Student: The target is the bacterial putative tautomerase YrdN: MPLLRFDLVEGRSDESLAALLDAAHAAMLDAFHVPADDRYQIVNEHPASRMVIKDTGLGIARTANVVVVQVTTRPRPQAQKVDFYARLARYLHERCGVDPADLMVSCVENTDEDWSFGHGRAQFLTGEL

The starting antibody Fv is: VH: QVQLQESGPGLVKPSETLSLTCTVSGFSLSKYYWHWVRQAPGKGLEWLGVILSLTLTLYNTPFTSRLTISVDTSKNQFSLKLSSVTAADTAVYYCARSQEDGIDHWGQGTLVTVSS VL: EIVLTQSPDFQSVTPKEKVTITCRASQSVKNYLHWYQQKPDQSPKLLIKHASTLQSGIPSRFSGSGSGTDFTLTINSLEAEDAATYYCQQTWKTPLTFGQGTKLEIK

Co-folded model of the target and the binder:
Amino acid sequence: MPLLRFDLVEGRSDESLAALLDAAHAAMLDAFHVPADDRYQIVNEHPASRMVIKDTGLGIARTANVVVVQVTTRPRPQAQKVDFYARLARYLHERCGVDPADLMVSCVENTDEDWSFGHGRAQFLTGEL
Amino acid sequence: QVQLQESGPGLVKPSETLSLTCTVSGFSLSKYYWHWVRQAPGKGLEWLGVILSLTLTLYNTPFTSRLTISVDTSKNQFSLKLSSVTAADTAVYYCARSQEDGIDHWGQGTLVTVSS
Amino acid sequence: EIVLTQSPDFQSVTPKEKVTITCRASQSVKNYLHWYQQKPDQSPKLLIKHASTLQSGIPSRFSGSGSGTDFTLTINSLEAEDAATYYCQQTWKTPLTFGQGTKLEIK
Repeated sequence: MPLLRFDLVEGRSDESLAALLDAAHAAMLDAFHVPADDRYQIVNEHPASRMVIKDTGLGIARTANVVVVQVTTRPRPQAQKVDFYARLARYLHERCGVDPADLMVSCVENTDEDWSFGHGRAQFLTGEL
Repeated sequence: QVQLQESGPGLVKPSETLSLTCTVSGFSLSKYYWHWVRQAPGKGLEWLGVILSLTLTLYNTPFTSRLTISVDTSKNQFSLKLSSVTAADTAVYYCARSQEDGIDHWGQGTLVTVSS
Repeated sequence: EIVLTQSPDFQSVTPKEKVTITCRASQSVKNYLHWYQQKPDQSPKLLIKHASTLQSGIPSRFSGSGSGTDFTLTINSLEAEDAATYYCQQTWKTPLTFGQGTKLEIK
């Protein structure tokens, strides 16, 4: 049940944002094999001066269309994470016109004890999930 | 009904290219991960590589320079090419499917002998 | 590369006995450890996925346990048809790797 956080430069229309979220959800479903209704997405928009996204010397040129995605998820095999990076880049490019050079992804691994979906309960520990 | 079937020459000369095809029936190639695994006579299982999402491949390290895995979606097939073979490449070759993790469908296997 | 070491390499066993096969990983694979059975001249068959999930059609005498680096396949009340080679496999990191195998024979 991954939680996806998107950090974007301001300026996309509501239609463009909806398309981006839909494409990212499709990539997540196809790579992580979770139920279709496992959709948890938060969009944060920033002035361009508040997003400083370099390339670690890799020669990757970013534009104002930069998309930074943080994925918080319980453990996922390396092959699924690699698959997700490739699918996300491809779907965002094909469906949303995002250049792959503008996509940066970071995964944060957690465990069952790190989730509460509501009511102050840890549903992975109570057996509800 | 056979759902994964390997085909190709059973004998290959040293230094040539081993070429195999897996024909898939009953499954869409786009929904699963597709593996090649081999087993030398009397030995254990050795994972060769996988094709993910029809385009992304991951190979076992010693094979990165010699191995190509590719897909033909029009025929619902995926293929193996292993170049510059030696007698050490003699094995039964399996094509296989996984969904999330674990290989849940295996072909019957085909023996390929590398011999002059 | 994650090395999986199985124990024992070979075991001759009597029907109806309990058999335990272990798999030790060189580093944590979480629960991404799977067990396969391969009978002579046959393709491998998946028995257990994710350390402990018994696959459909597999007899309940098979069970799996463990996490991290230490895993066990258990066969309660062994039957003659269980004579086979058993492999563990990890899918946590590429290259995907198999254990060296454990051959069970029936006496």

Tutor: Every structure and effect here comes from a model's prediction of the interface, not from measurement.

Student: Numbering each chain sequentially, the first step is light T94V, in CDR-L3. What happens?

Tutor: The starting design has no reliable placement, so the threonine's contacts are unknown. The variant scores above it and becomes the running best. Light Val94 rests against target Gln78 and hydrogen-bonds to it through the backbone. Threonine could make that bond too, so the cause is uncertain.

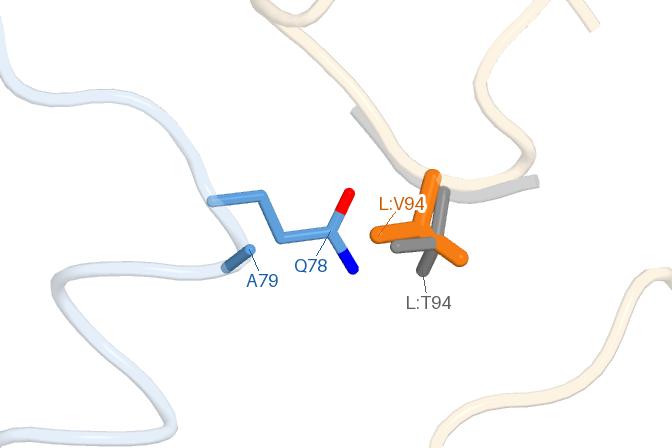
Light T94V near target Gln78 and Ala79, with the old side chain gray, the new one orange and target residues blue. Dashes in these pictures mark polar contacts in a single prediction; the description keeps to bonds found in a majority of the models.

Student: Heavy Leu52, in CDR-H2, lies against target Asp83. What about L52W?

Tutor: Predicted affinity is far lower, so leucine stays. The model can no longer place the antibody reliably, perhaps because the bulky indole does not fit.

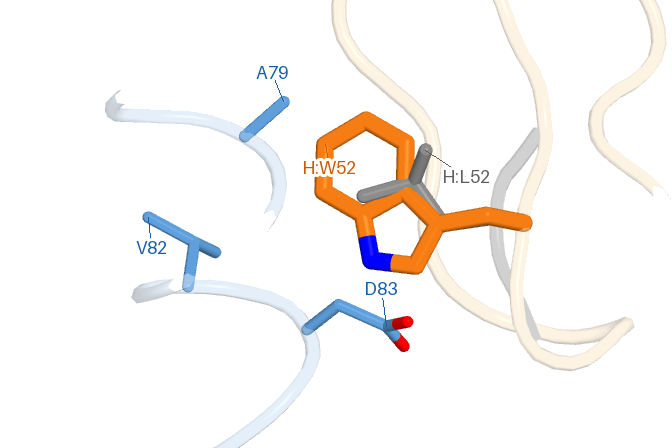
Heavy L52W with target Ala79, Val82 and Asp83.

Student: And heavy S53D? The serine only grazes target Asp83, Arg87 and Arg90.

Tutor: It scores above the running best and is kept. The aspartate lies against Arg87 and forms salt bridges with both arginines, which probably outweighs repulsion from nearby Asp83.

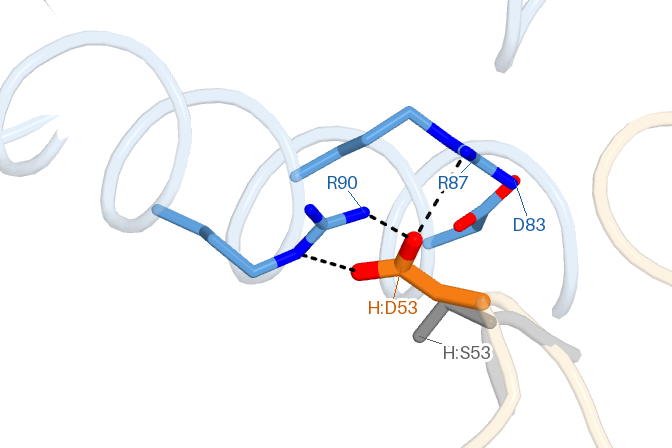
Heavy S53D with target Asp83, Arg87 and Arg90.

Student: Heavy Leu58 touches target Ala79. What does L58V do?

Tutor: By the model, binding is less likely, and leucine remains. Valine makes no consistent contact, presumably being too short to reach the target helix.

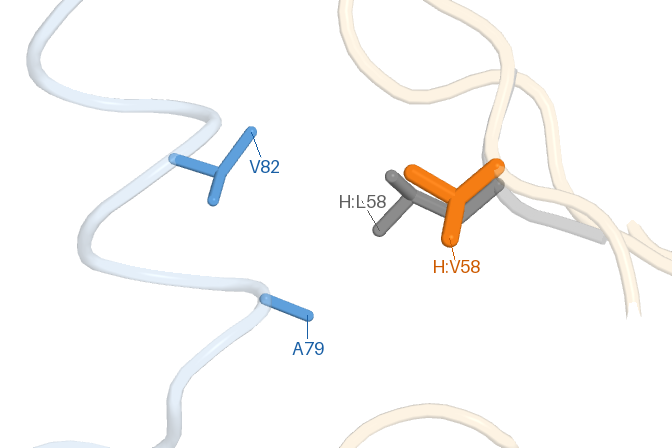
Heavy L58V with target Ala79 and Val82.

Student: In CDR-H3, heavy Gln99 hydrogen-bonds through its backbone to target His33. How does Q99Y fare?

Tutor: Predicted affinity is higher, making this the running best. Tyrosine packs against His33 in place of that bond, and its ring may offer the histidine a broader surface.

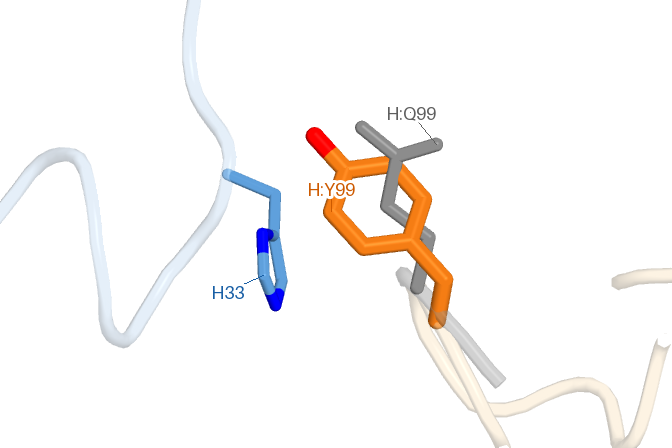
Heavy Q99Y beside target His33.

Student: What if heavy D53S now puts serine back where aspartate pairs with target Arg87 and Arg90?

Tutor: That scores below the running best, so aspartate stays. Serine touches Arg87, but both salt bridges go, as does one between heavy Lys31 and target Asp30. This supports charge pairing as the aspartate's role.

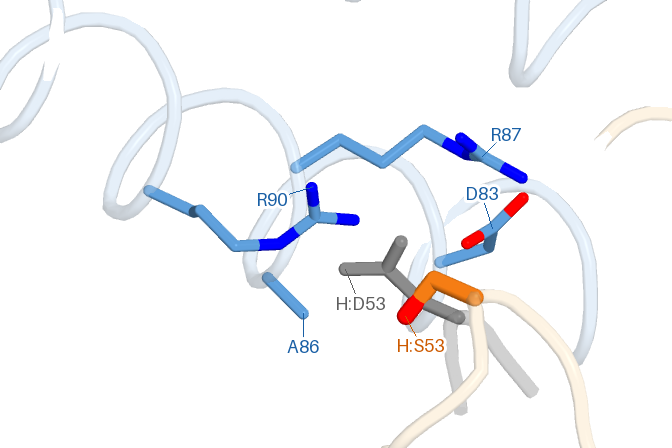
Heavy D53S with target Asp83, Ala86, Arg87 and Arg90.

Student: Next is light K30Y/V94K. Light Lys30 touches target Pro75, and light Val94 meets target Gln78.

Tutor: The pair scores about level and is not adopted. Tyrosine still contacts Pro75, and the new lysine keeps the backbone bond to Gln78 without the packing. Heavy Lys31 loses its bridge to target Asp30. Both positions seem tolerant, though opposing effects could cancel.

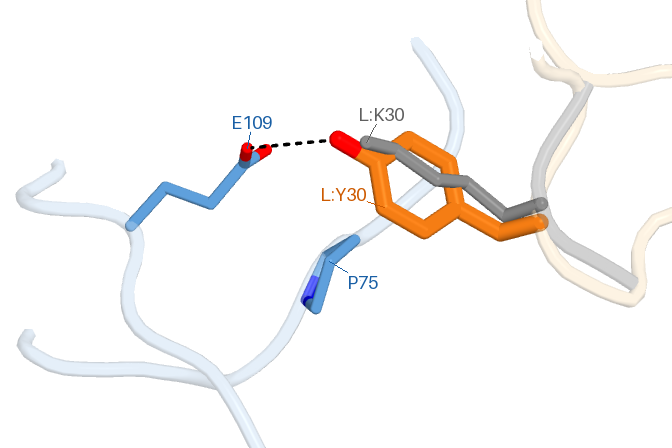
Light K30Y with target Pro75 and Glu109.

Student: Light Lys93 also leans on target Gln78. What about K93Q?

Tutor: Predicted affinity is essentially unchanged, and lysine stays. Glutamine hardly reaches Gln78, suggesting that this contact contributes little.

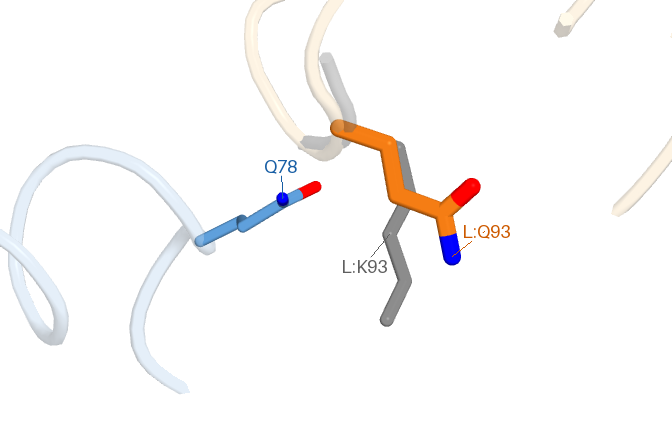
Light K93Q beside target Gln78.

Student: In CDR-L1, light Tyr32 hydrogen-bonds to the backbone of target Pro75 and sits against target Pro77. What does Y32V do?

Tutor: It is about as likely to bind, by the model, and is not carried forward. Valine keeps only the Pro77 contact, so the hydrogen bond looks dispensable.

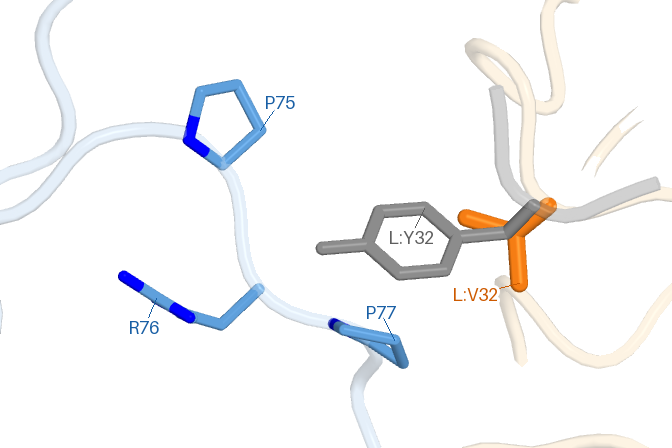
Light Y32V with target Pro75, Arg76 and Pro77.

Student: And light Y32G, replacing that same tyrosine?

Tutor: This scores below the running best, so tyrosine remains. Glycine has no stable contact with the target. Taken with valine, that suggests covering target Pro77 is what counts, though glycine may also loosen the antibody loop.

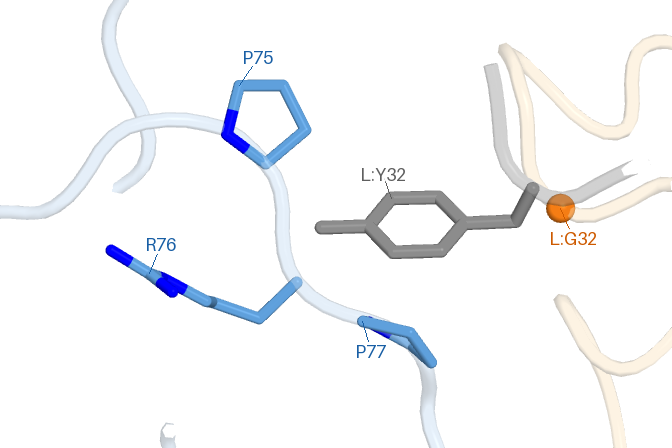
Light Y32G with target Pro75, Arg76 and Pro77.

Student: Heavy Tyr33, in CDR-H1, packs against target Asp83 and hydrogen-bonds to it. How does Y33T compare?

Tutor: Predicted affinity is lower, and the substitution is dropped. Threonine only brushes Asp83. Neighbors shift: heavy Leu52 and Leu58 meet target Val82, the latter leaving target Ala79, and heavy Asp53 gains a backbone bond to Asp83. Apparently none of this makes up for the ring and its hydrogen bond.

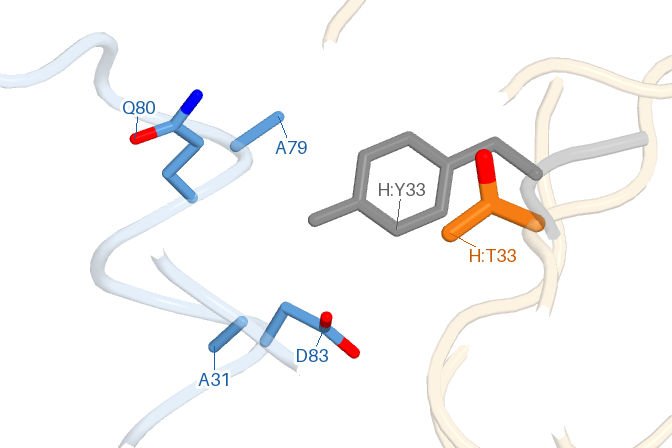
Heavy Y33T with target Ala79, Gln80 and Asp83.

Student: Heavy Leu56 rests on target Val82. What comes of L56M?

Tutor: It scores about the same, leaving the running best unchanged. Methionine reaches target Ala86 as well as Val82, and heavy Leu52 and Leu58 also meet Val82. The added contacts bring no evident benefit.

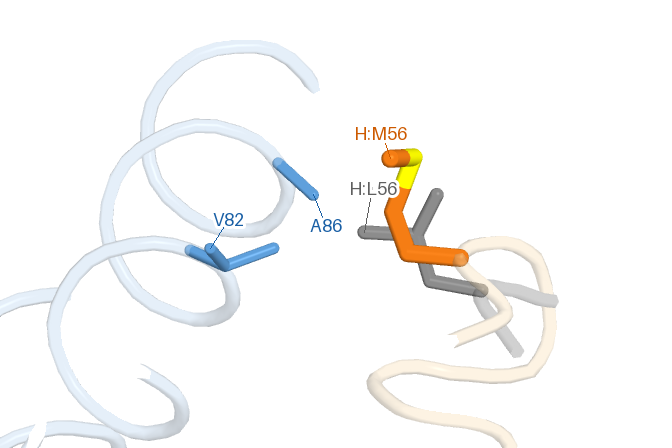
Heavy L56M with target Val82 and Ala86.

Student: What about heavy Y99D, where tyrosine lies against target His33?

Tutor: The model makes binding less likely, so tyrosine is retained. Aspartate forms a backbone hydrogen bond to His33, as glutamine did. Both comparisons suggest that ring packing is worth more here.

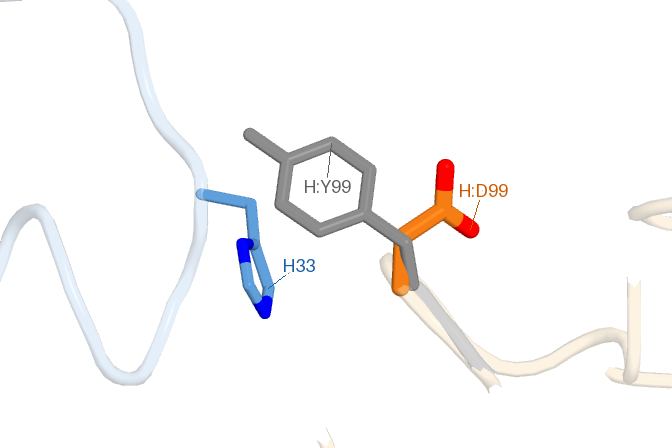
Heavy Y99D beside target His33.

Student: Heavy Y33W/L56V changes the tyrosine on target Asp83 and the leucine on target Val82. How does this step go?

Tutor: It scores above the running best and takes its place. Tryptophan keeps the packing and hydrogen bond with Asp83 and extends over target Ala79 and Gln80, while valine only skims target Val82 and Ala86. Heavy Ser30 gains a backbone bond to target Arg87, heavy Leu52 meets Val82, and heavy Asp53 settles against target Arg90, clear of Asp83. The heavy Lys31 salt bridge and light Tyr32 hydrogen bond disappear. The larger ring is a plausible cause, but neither substitution is tested alone.

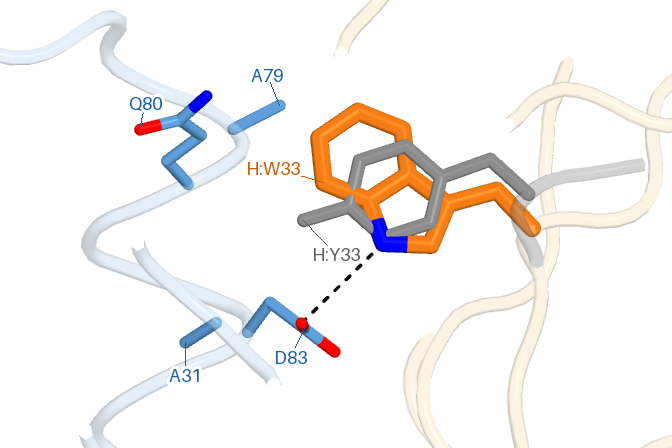
Heavy Y33W with target Ala79, Gln80 and Asp83.

Student: Heavy Asp53 now touches target Ala86 and pairs with target Arg87 and Arg90. What does D53Y do?

Tutor: Predicted affinity is lower, so aspartate stays. Tyrosine lies against both arginines and target Tyr91, and light Tyr32 regains its hydrogen bond, but the salt bridges vanish. As with serine, the missing charge is the likely reason.

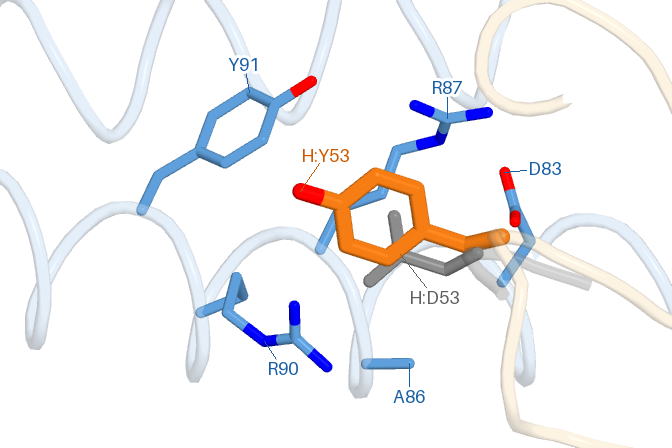
Heavy D53Y with target Arg87, Arg90 and Tyr91.

Student: Which design ranks highest overall?

Tutor: The one carrying light T94V and heavy Y33W/S53D/L56V/Q99Y. It scores far above the start, with a confidently predicted interface. Its sequence is: VH: QVQLQESGPGLVKPSETLSLTCTVSGFSLSKYWWHWVRQAPGKGLEWLGVILDLTVTLYNTPFTSRLTISVDTSKNQFSLKLSSVTAADTAVYYCARSYEDGIDHWGQGTLVTVSS VL: EIVLTQSPDFQSVTPKEKVTITCRASQSVKNYLHWYQQKPDQSPKLLIKHASTLQSGIPSRFSGSGSGTDFTLTINSLEAEDAATYYCQQTWKVPLTFGQGTKLEIK

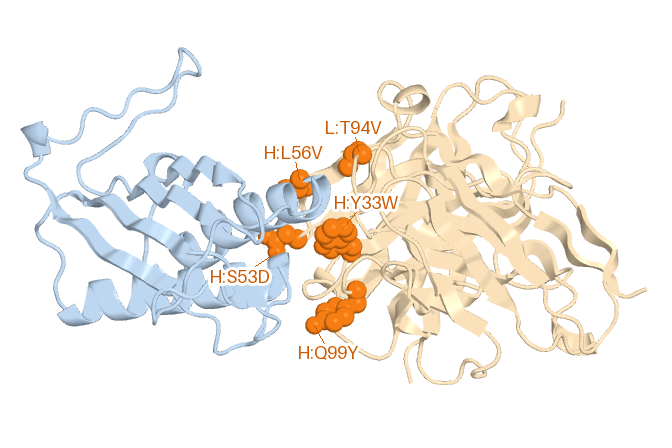
The final complex, with the target pale blue, the binder pale orange and side chains that differ from the start as orange spheres.

Student: So what does this target want from a binder?

Tutor: Along the target's helix, the predictions favor a negative charge at heavy 53 facing Arg87 and Arg90, an aromatic hydrogen-bond donor at heavy 33 over Ala79, Gln80 and Asp83, and leucines at heavy 52 and 58 around Val82. On the target's loops, they favor a ring at heavy 99 against His33 and a side chain at light 32 that covers Pro77.

Light 94 does better as valine than threonine, with its backbone bonded to target Gln78. Light Trp92 spans target Pro75 to Gln78, and heavy Asp101 bonds to target Gln80, though neither is varied. Light 30, light 93 and heavy 56 appear more forgiving.

The predictions argue against tryptophan at heavy 52, removing the charge at heavy 53, shorter side chains at heavy 33, 58 or 99, and glycine at light 32.